# Lecture Notes: A Minibinder for an MPN Domain-Containing Protein

The target is an MPN domain-containing protein, and the binder is a designed minibinder of 78 residues.

Target sequence: MIVLDNDVQKIIVQHAVDTYPDECCGFLYGNEDSNGRRIISLARVVKNAKDGDKGRRFEISPQDYIAAEKYAEEQQLELLGVYHSHPDHPAIPSEHDRAAAQPFFSYLIISVNNKEPGAIRSWRLNDDGQFDEENNHLITM

Starting binder sequence: MTKKERILRLIKLLKFLMEYFDEEKDKLEEEKREEIREMIDDSYERLEEKVRKNGIDFDEKEIKDGFEEILEWREKYR

A model of the two together, with the target as the first chain:
């Protein structure tokens, strides 16, 4: 289960809408409890490093991954996942998303349809290397 | 995650960055190559300190193999 603080949700939604029709991406930080529940308390925007068609793909540079891990340590949080947007497509991971995915990360996907925010869904790789949907719960403060 | 698991994840991320550098170095500007080398050096030093401070055994296979790979890479691009 993944739970987003209200401010995190607002940042992700605004970033996805502002970046439409390109894919946006960023990092998710927080803490994981002993039951595997992830509370996301901070999101950081990152530049989509994809050369070419950003409307259908996103890429995070290796440097940004390393910097994100250092930032998590400085904030005394865990780097728990990545978010990205699907302009004009469902919040369901593509094969490209699966091939690029890393274990342990939650992959939060927000659809944006004709500049309007849509579904937010979360996914994790299982032991067979396929995405299973992770239950998500929005926190309102 | 345990402290050991976090160290192993950071080793994996450094391997990812080293592979990227190996594939792209001829396309990268010198300034960017220097930045990546500095980032790997800094991260290696942080890793070594974490292993020592947390009492993790350097001779554990996963830790040892990871450090050796990073050291080999750093020597190759010294």
């Amino acid at each position: 289960m993944i739970v987003l603080d209200n401010d995190v949700q607002k940042i992700i939604v605004q970033h996805a809408v502002d970046t439409y029709p390109d894919e946006c991406c960023g990092f998710l930080y927080g803490n994981e409890d002993s039951n595997g529940r992830r509370i996301i308390s901070l999101a950081r925007v990152v530049k989509n490093a994809k050369d070419g068609d950003k409307g259908r793909r996103f890429e995070i540079s290796p440097q940004d991954y390393i910097a994100a891990e250092k930032y998590a340590e400085e904030q005394q949080l865990e780097l728990l996942g990545v978010y990205h947007s699907h302009p004009d497509h469902p919040a369901i991971p593509s094969e490209h998303d699966r091939a690029a995915a890393q274990p342990f990360f939650s992959y939060l996907i927000i659809s944006v349809n004709n500049k309007e925010p849509g579904a937010i869904r979360s996914w994790r790789l299982n032991d067979d290397g396929q995405f299973d949907e992770e239950n998500n719960h929005l926190i309102t403060m | 995650m345990t402290k050991k698991e976090r160290i192993l994840r950071l080793i994996k991320l450094l391997k990812f960055l080293m592979e990227y550098f190996d594939e792209e170095k001829d396309k990268l500007e010198e300034e960017k190559r220097e930045e990546i080398r500095e980032m790997i050096d800094d991260s290696y030093e942080r890793l070594e300190e974490k292993v020592r401070k947390n009492g993790i055994d350097f001779d554990e296979k996963e830790i040892k193999d990871g450090f050796e790979e990073i050291l080999e890479w750093r020597e190759k691009y010294r």

All structures and binding outcomes in these notes were estimated by computation from predicted interfaces; none has been measured.

## The site on the target

MPN domains are a widespread fold, and some members are metal-dependent enzymes that cleave ubiquitin chains. The binder sat mainly on a target helix running from P62 to E73, with further contacts to the loops around E78 and F104.

Two binder helices made the starting interface. Helix 1 laid a mostly nonpolar stripe on the target: L13 and F16 met Y65, L14 met I66, L17 covered P62, Q63 and I66, and Y20 rested on P62. Nearer its start, R6 and R9 formed salt bridges with the target's E78 and E69. Helix 2 added M39 over Q63 and I66, then a charged group: D42 paired with K70, and R46 and K50 with E73.

Each step below made one change to the best design so far, called the incumbent. The starting design was the first incumbent.

## Helix 2 over Q63 and I66

The first step was M39T, on helix 2. It was predicted to be tolerated, with affinity about level, and the incumbent stayed. M39 had packed against the target's Q63 and I66, while T39 kept only I66, as expected of a smaller side chain. Elsewhere, binder R6 lost its salt bridge with E78, and the backbone of M1 gained a hydrogen bond to that same residue.

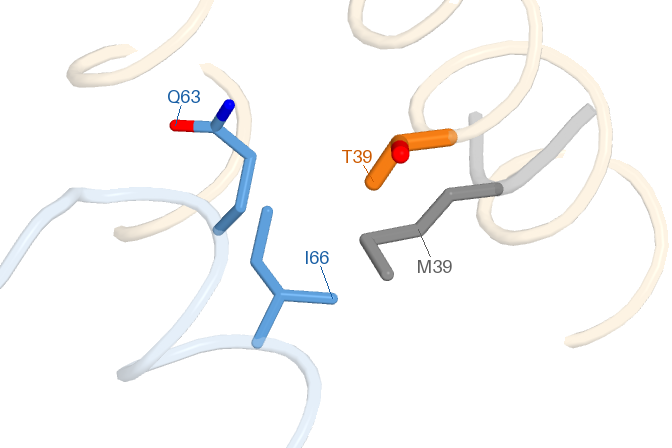
Close-up of M39T, with the old side chain in gray, the new one in orange and target residues Q63 and I66 in blue. Dashes in these pictures mark polar contacts in a single prediction; a bond that most other predictions lack is treated as absent in the text.

Next came S43A, one helical turn further along. Predicted affinity was far higher, and S43A became the new incumbent. The contacts explain little of this: residue 43 had only a marginal contact with the target's I66, both as serine and as alanine. Binder K12, on the other helix, gained packing against P103. Alanine is less polar than serine, which may suit a spot beside I66, but that is a modest reason for a large predicted gain.

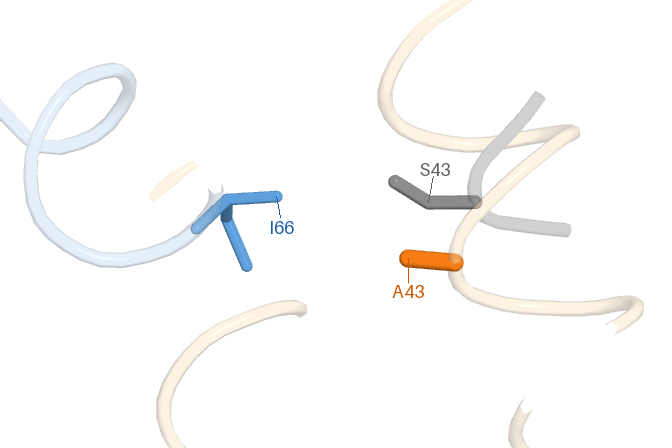
Close-up of S43A, with target residue I66.

## The middle of helix 1 and its neighbor on helix 2

The next step, L17K, changed the middle of helix 1. It was predicted to be severely damaging, and the S43A design remained the incumbent. L17 had packed on the target's P62, Q63 and I66. With lysine, the prediction settled on no reliable placement, so there are no new contacts to compare. A likely reason is that a charged side chain is poorly suited to a patch where leucine had been resting on proline and isoleucine.

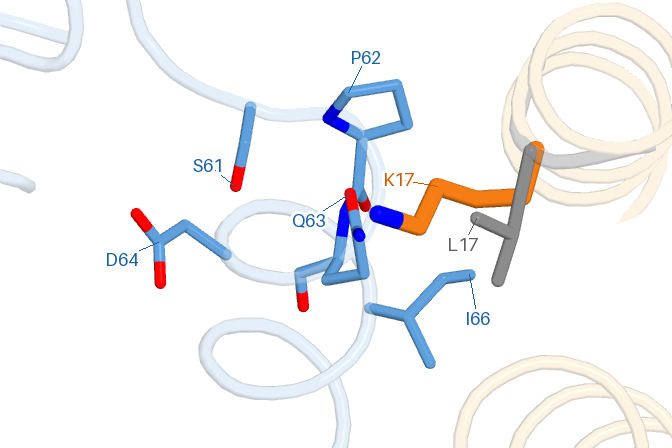
Close-up of L17K, the variant laid onto the earlier design's pose, with target residues S61, P62, Q63, D64 and I66.

I36M, on helix 2, was predicted to weaken binding greatly, so the incumbent held. Both I36 and M36 packed on the target's Q63, so the direct contact doesn't account for the drop. The differences lay on helix 1, where R9 lost F105, K12 lost P103 and L14 lost I66, while M1 gained packing on E78. Methionine is as nonpolar as isoleucine but longer and more flexible, and that difference in shape may have disturbed the fit.

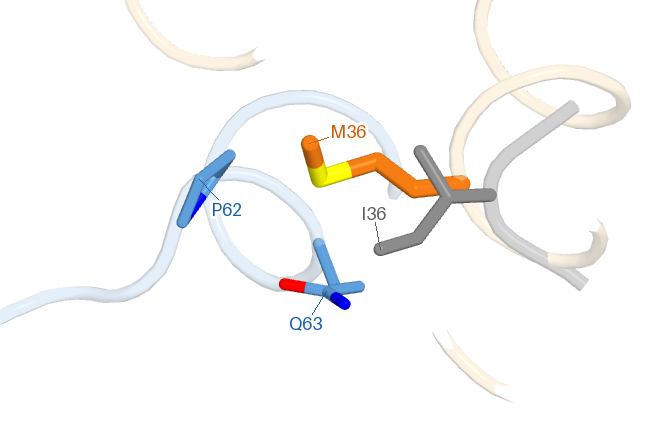
Close-up of I36M, with target residues P62 and Q63.

At L13Y, on helix 1, predicted affinity was about the same, and the incumbent stayed. L13 had packed on the target's Y65 and F105. Y13 reached P62, Y65 and Q102, adding a hydrogen bond to Q102, but gave up F105. The whole pose shifted: M1 gained F104 and R9 gained Y65, while R9 lost F104, K12 lost P103 and F16 lost Y65. Tyrosine is both aromatic and polar, so its new contacts may have paid for those lost.

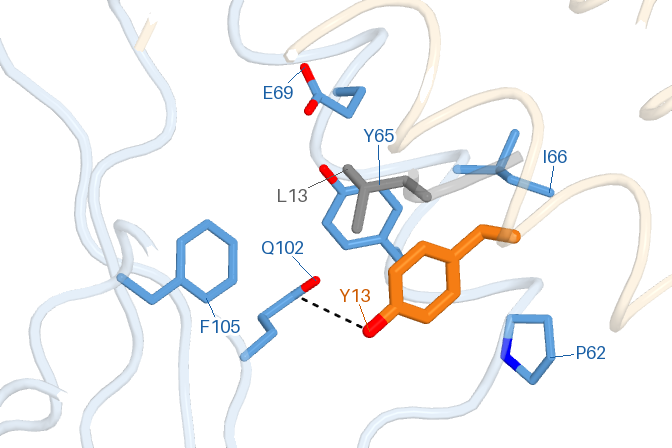
Close-up of L13Y, with target residues P62, Y65, I66, E69, Q102 and F105.

L17G returned to the middle of helix 1. It was predicted to weaken binding, and the incumbent was kept. Where L17 had covered P62, Q63 and I66, G17 had only a faint contact with P62. Glycine has no side chain to fill the space, which is the probable reason. L14 also lost I66, and K12 lost P103. The K12 contact had vanished in the tolerated L13Y too, so its loss alone says little.

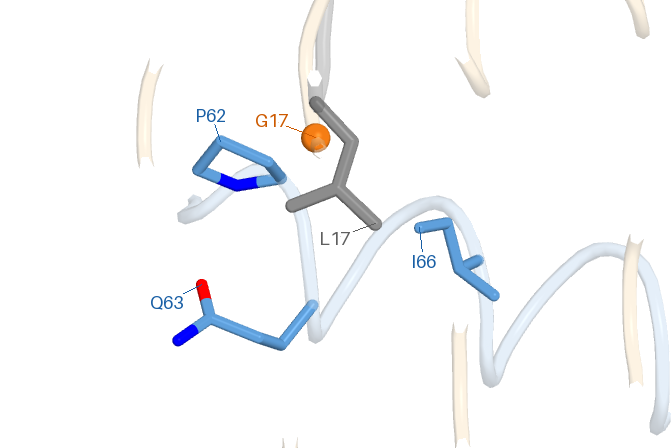
Close-up of L17G, with target residues P62, Q63 and I66.

I36T then tried a smaller, more polar residue on helix 2. Predicted affinity was lower, and the incumbent did not change. The packing of I36 on the target's Q63 shrank to a marginal contact at T36, consistent with the loss of nonpolar bulk. M1 gained packing on F104, and K12 again lost P103.

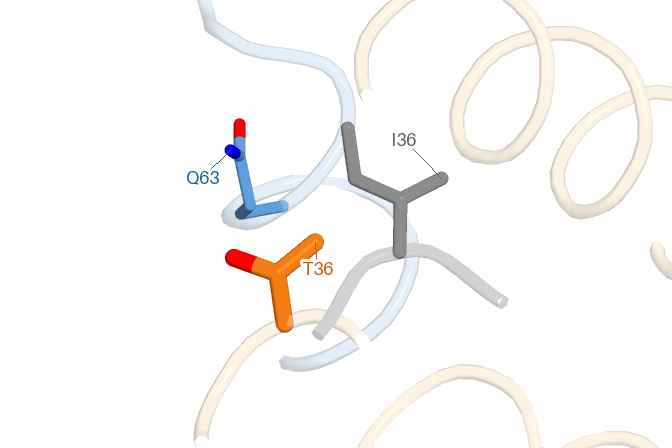
Close-up of I36T, with target residue Q63.

## Around P62, Q63 and Y65

Y20T changed the tyrosine further along helix 1. It was predicted to be highly damaging, leaving the incumbent in place. Y20 had packed on both P62 and Q63 of the target; T20 kept P62 but lost Q63. K12 also lost P103. Threonine is much smaller and has no aromatic ring, so it probably covers this end of the site less well.

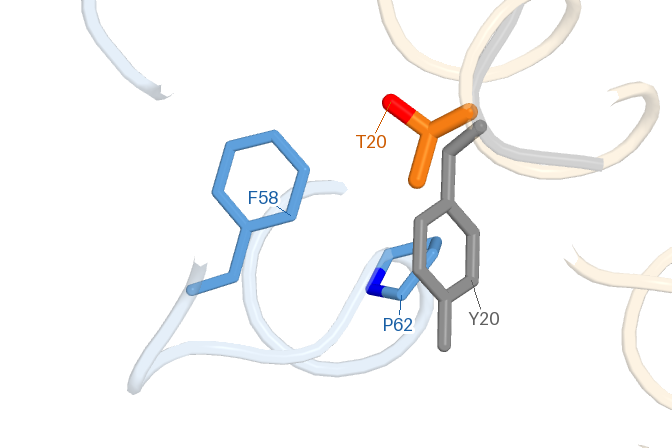
Close-up of Y20T, the old binder laid onto the new pose, with target residues F58 and P62.

I36Q put a polar side chain on helix 2. It was predicted to weaken binding greatly, and the incumbent stood. Q36 still packed on the target's Q63 and even added a hydrogen bond to it. Yet the pose shifted: F16 gained Q102 and L17 gained Y65, while R9 lost F105, K12 lost P103 and L14 lost I66. The new hydrogen bond evidently didn't make up for the rest, perhaps because glutamine is a poor substitute for a nonpolar residue here.

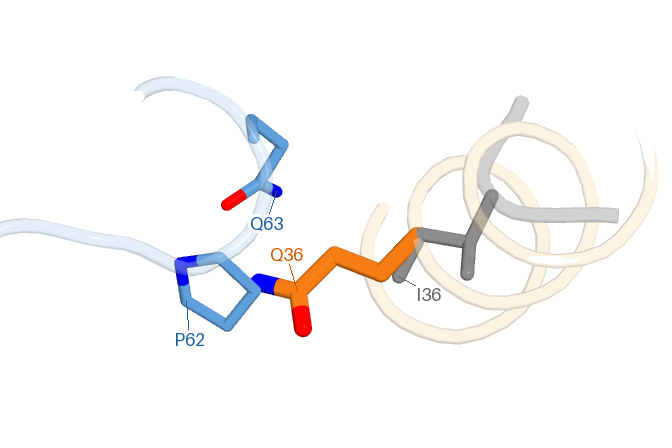
Close-up of I36Q, with target residues P62 and Q63.

L13I was a subtle change on helix 1, but predicted affinity was far lower, and the incumbent remained. L13 had packed on the target's Y65 and F105; I13 packed on Y65 and I66. K12 lost P103. Losing F105 can't be the whole story, since L13Y lost it as well and was tolerated. Leucine and isoleucine match in size and polarity, so shape is the likeliest difference, though the contacts don't settle the matter.

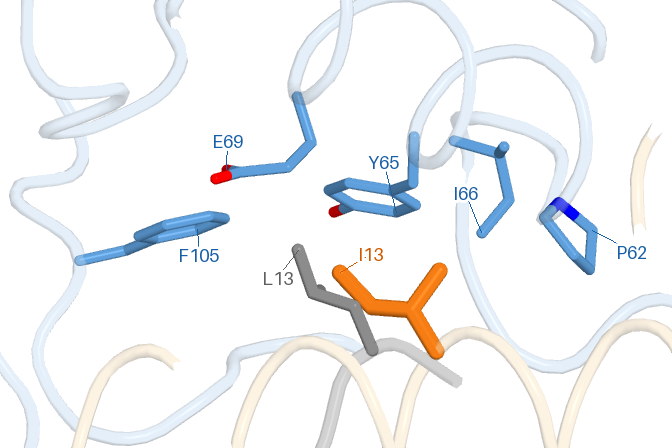
Close-up of L13I, with target residues P62, Y65, I66, E69 and F105.

## From the first residue to the core of helix 1

M1K changed the loop residue that starts the binder. It was predicted to weaken binding, so the incumbent carried on. M1 had only slight contact with the target's E32, E78 and L80, and K1 had no stable contact at all. Lysine's positive charge might have been expected to attract the two glutamates, but no such pairing appeared. K12 lost P103 too. These small differences only partly explain the drop.

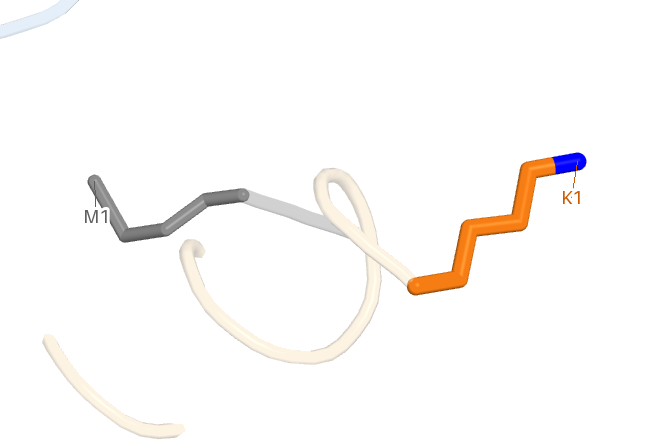
Close-up of M1K, the old binder laid onto the new pose, with no target residue close enough to be drawn.

L17V trimmed the central leucine slightly. It was predicted to be damaging, and the incumbent was unchanged. V17 kept P62 and I66 on the target but lost Q63, as might be expected of a shorter side chain. L14 lost I66 and K12 lost P103, while M1 gained packing on E78.

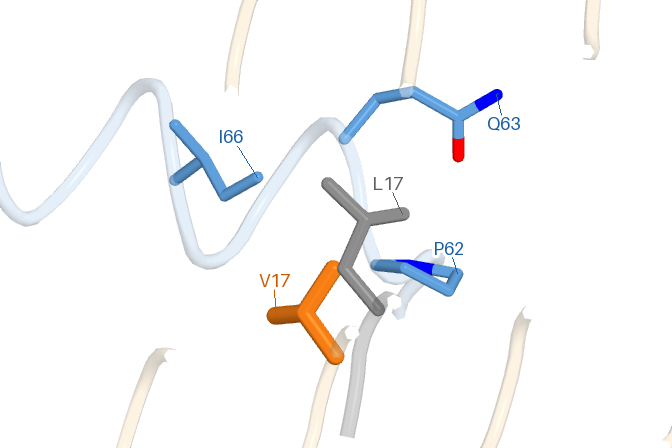
Close-up of L17V, with target residues P62, Q63 and I66.

L17F went the other way, to a larger aromatic residue. Predicted affinity was far lower, and the incumbent stayed. F17 still packed on P62, Q63 and I66, so this was not a loss of direct contact. However, I36 on helix 2 lost its packing on Q63, and K12 lost P103, while M1 gained F104. The bulkier ring may have crowded its neighbors.

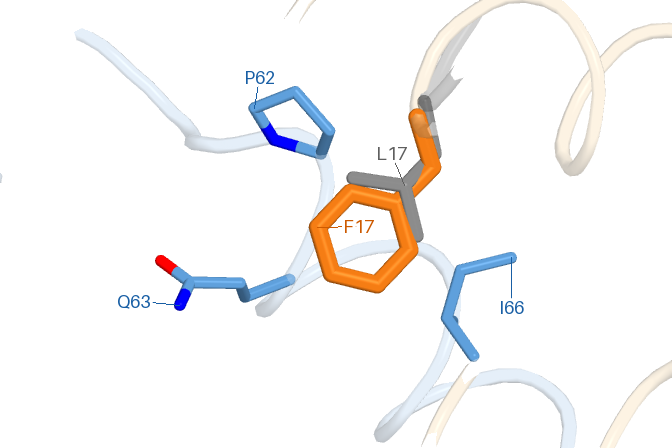
Close-up of L17F, with target residues P62, Q63 and I66.

L14W enlarged the neighboring position. It was predicted to be severely damaging, and the incumbent was retained. L14 had packed on the target's I66, whereas W14 held no stable contact. The pose shifted, bringing F16 onto Q102, L17 onto Y65 and a hydrogen bond from Y20 to E59, while R6 lost E78, R9 lost F105 and K12 lost P103. Tryptophan is probably too large for the space leucine had filled.

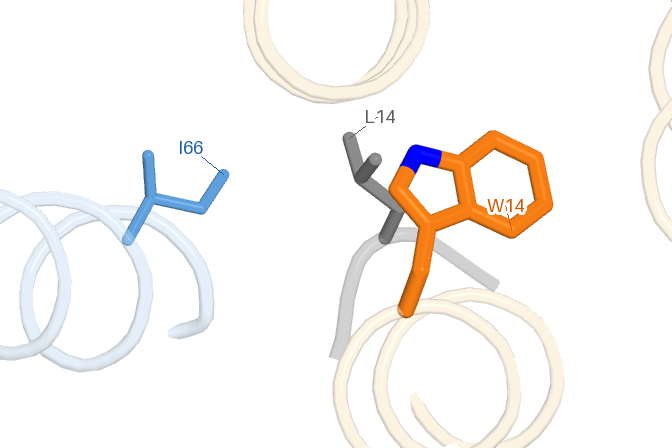
Close-up of L14W, with target residue I66.

## Helix 1 beside Y65, Q102 and E78

F16L replaced an aromatic residue with a smaller nonpolar one. It was predicted to strengthen binding greatly, and it became the new incumbent, carrying S43A with it. F16 had packed on the target's P62 and Y65; L16 packed on Y65 and Q102. M1 now packed on E78 and made backbone hydrogen bonds to E32 and E78. Against that, R6 lost its salt bridge with E78, R9 lost F105 and K12 lost P103. Leucine's smaller size may have let the start of the binder settle closer, though this remains an inference.

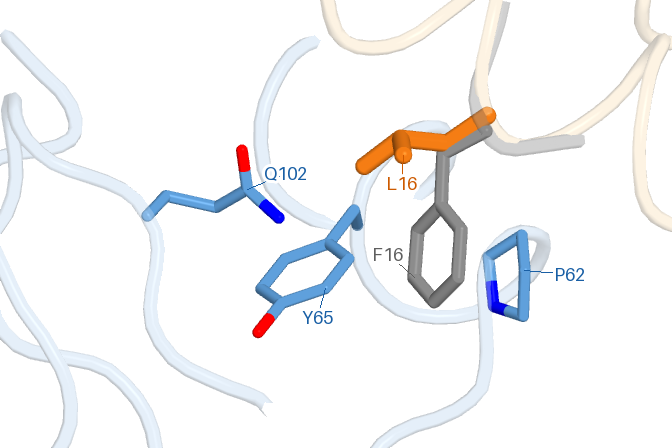
Close-up of F16L, with target residues P62, Y65 and Q102.

R6Q removed a positive charge near the start of helix 1. It was predicted to be tolerated, with affinity about equal, so the incumbent stayed. The side chain of R6 had made a hydrogen bond to the backbone of the target's L77 and packed on E78; Q6 had only a slight contact with E78. L16 also lost Q102. R6 no longer had a salt bridge to lose in this incumbent, which may be why removing its charge cost so little.

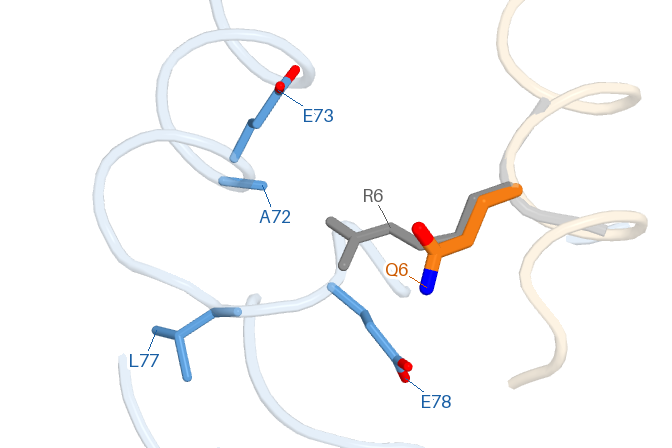
Close-up of R6Q, with target residues A72, E73, L77 and E78.

## The assembled design

The best design overall was the one carrying S43A and F16L, with predicted affinity far higher than the starting design's.

Final binder sequence: MTKKERILRLIKLLKLLMEYFDEEKDKLEEEKREEIREMIDDAYERLEEKVRKNGIDFDEKEIKDGFEEILEWREKYR

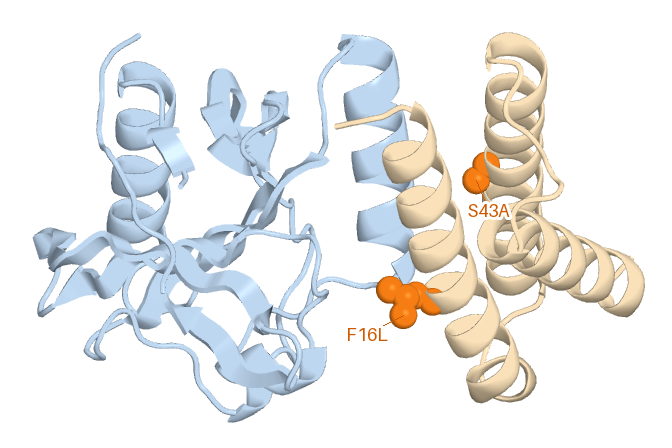
The whole final complex, with the target in pale blue, the binder in pale orange and the side chains that differ from the start as orange spheres.

Its interface was predicted with confidence. Helix 1 covered P62, Q63, Y65 and I66 and reached F104 and F105. R9 formed a salt bridge with E32 and a hydrogen bond to the backbone of F104, although it also sat near the like-charged R38. On helix 2, D42 still paired with K70, and R46 and K50 with E73.

## What this target wants from a binder

The predictions favor a closely fitted nonpolar stripe along helix 1, facing P62, Q63, Y65 and I66. Position 17 is its clearest requirement: leucine was preferred to lysine, glycine, valine and phenylalanine, so charge, missing bulk and excess bulk all look unwelcome there. Position 14 also favored leucine, though only tryptophan was tried against it. At position 16 leucine was preferred to phenylalanine, and at position 20 tyrosine was preferred to threonine. Position 13 accepted leucine or tyrosine but not isoleucine, so being nonpolar is not enough by itself.

On helix 2, position 36 favored isoleucine over methionine, threonine and glutamine, even when contact with Q63 survived. Position 39 was more forgiving and took threonine at little predicted cost. Alanine was strongly favored over serine at position 43, for reasons the contacts leave open.

Around the edge, methionine was preferred to lysine at position 1, while position 6 accepted arginine or glutamine. The charged partners R9, D42, R46 and K50 suit the opposite charges of E32, K70 and E73, but none was varied, so their importance is untested.

For this site, then, the predictions favor keeping the nonpolar core and its sizes, and avoiding charge at position 17 and large aromatic side chains at positions 14, 16 and 17. They also advise caution in judging a change by one contact: K12 lost P103 in damaging, tolerated and advantageous changes alike.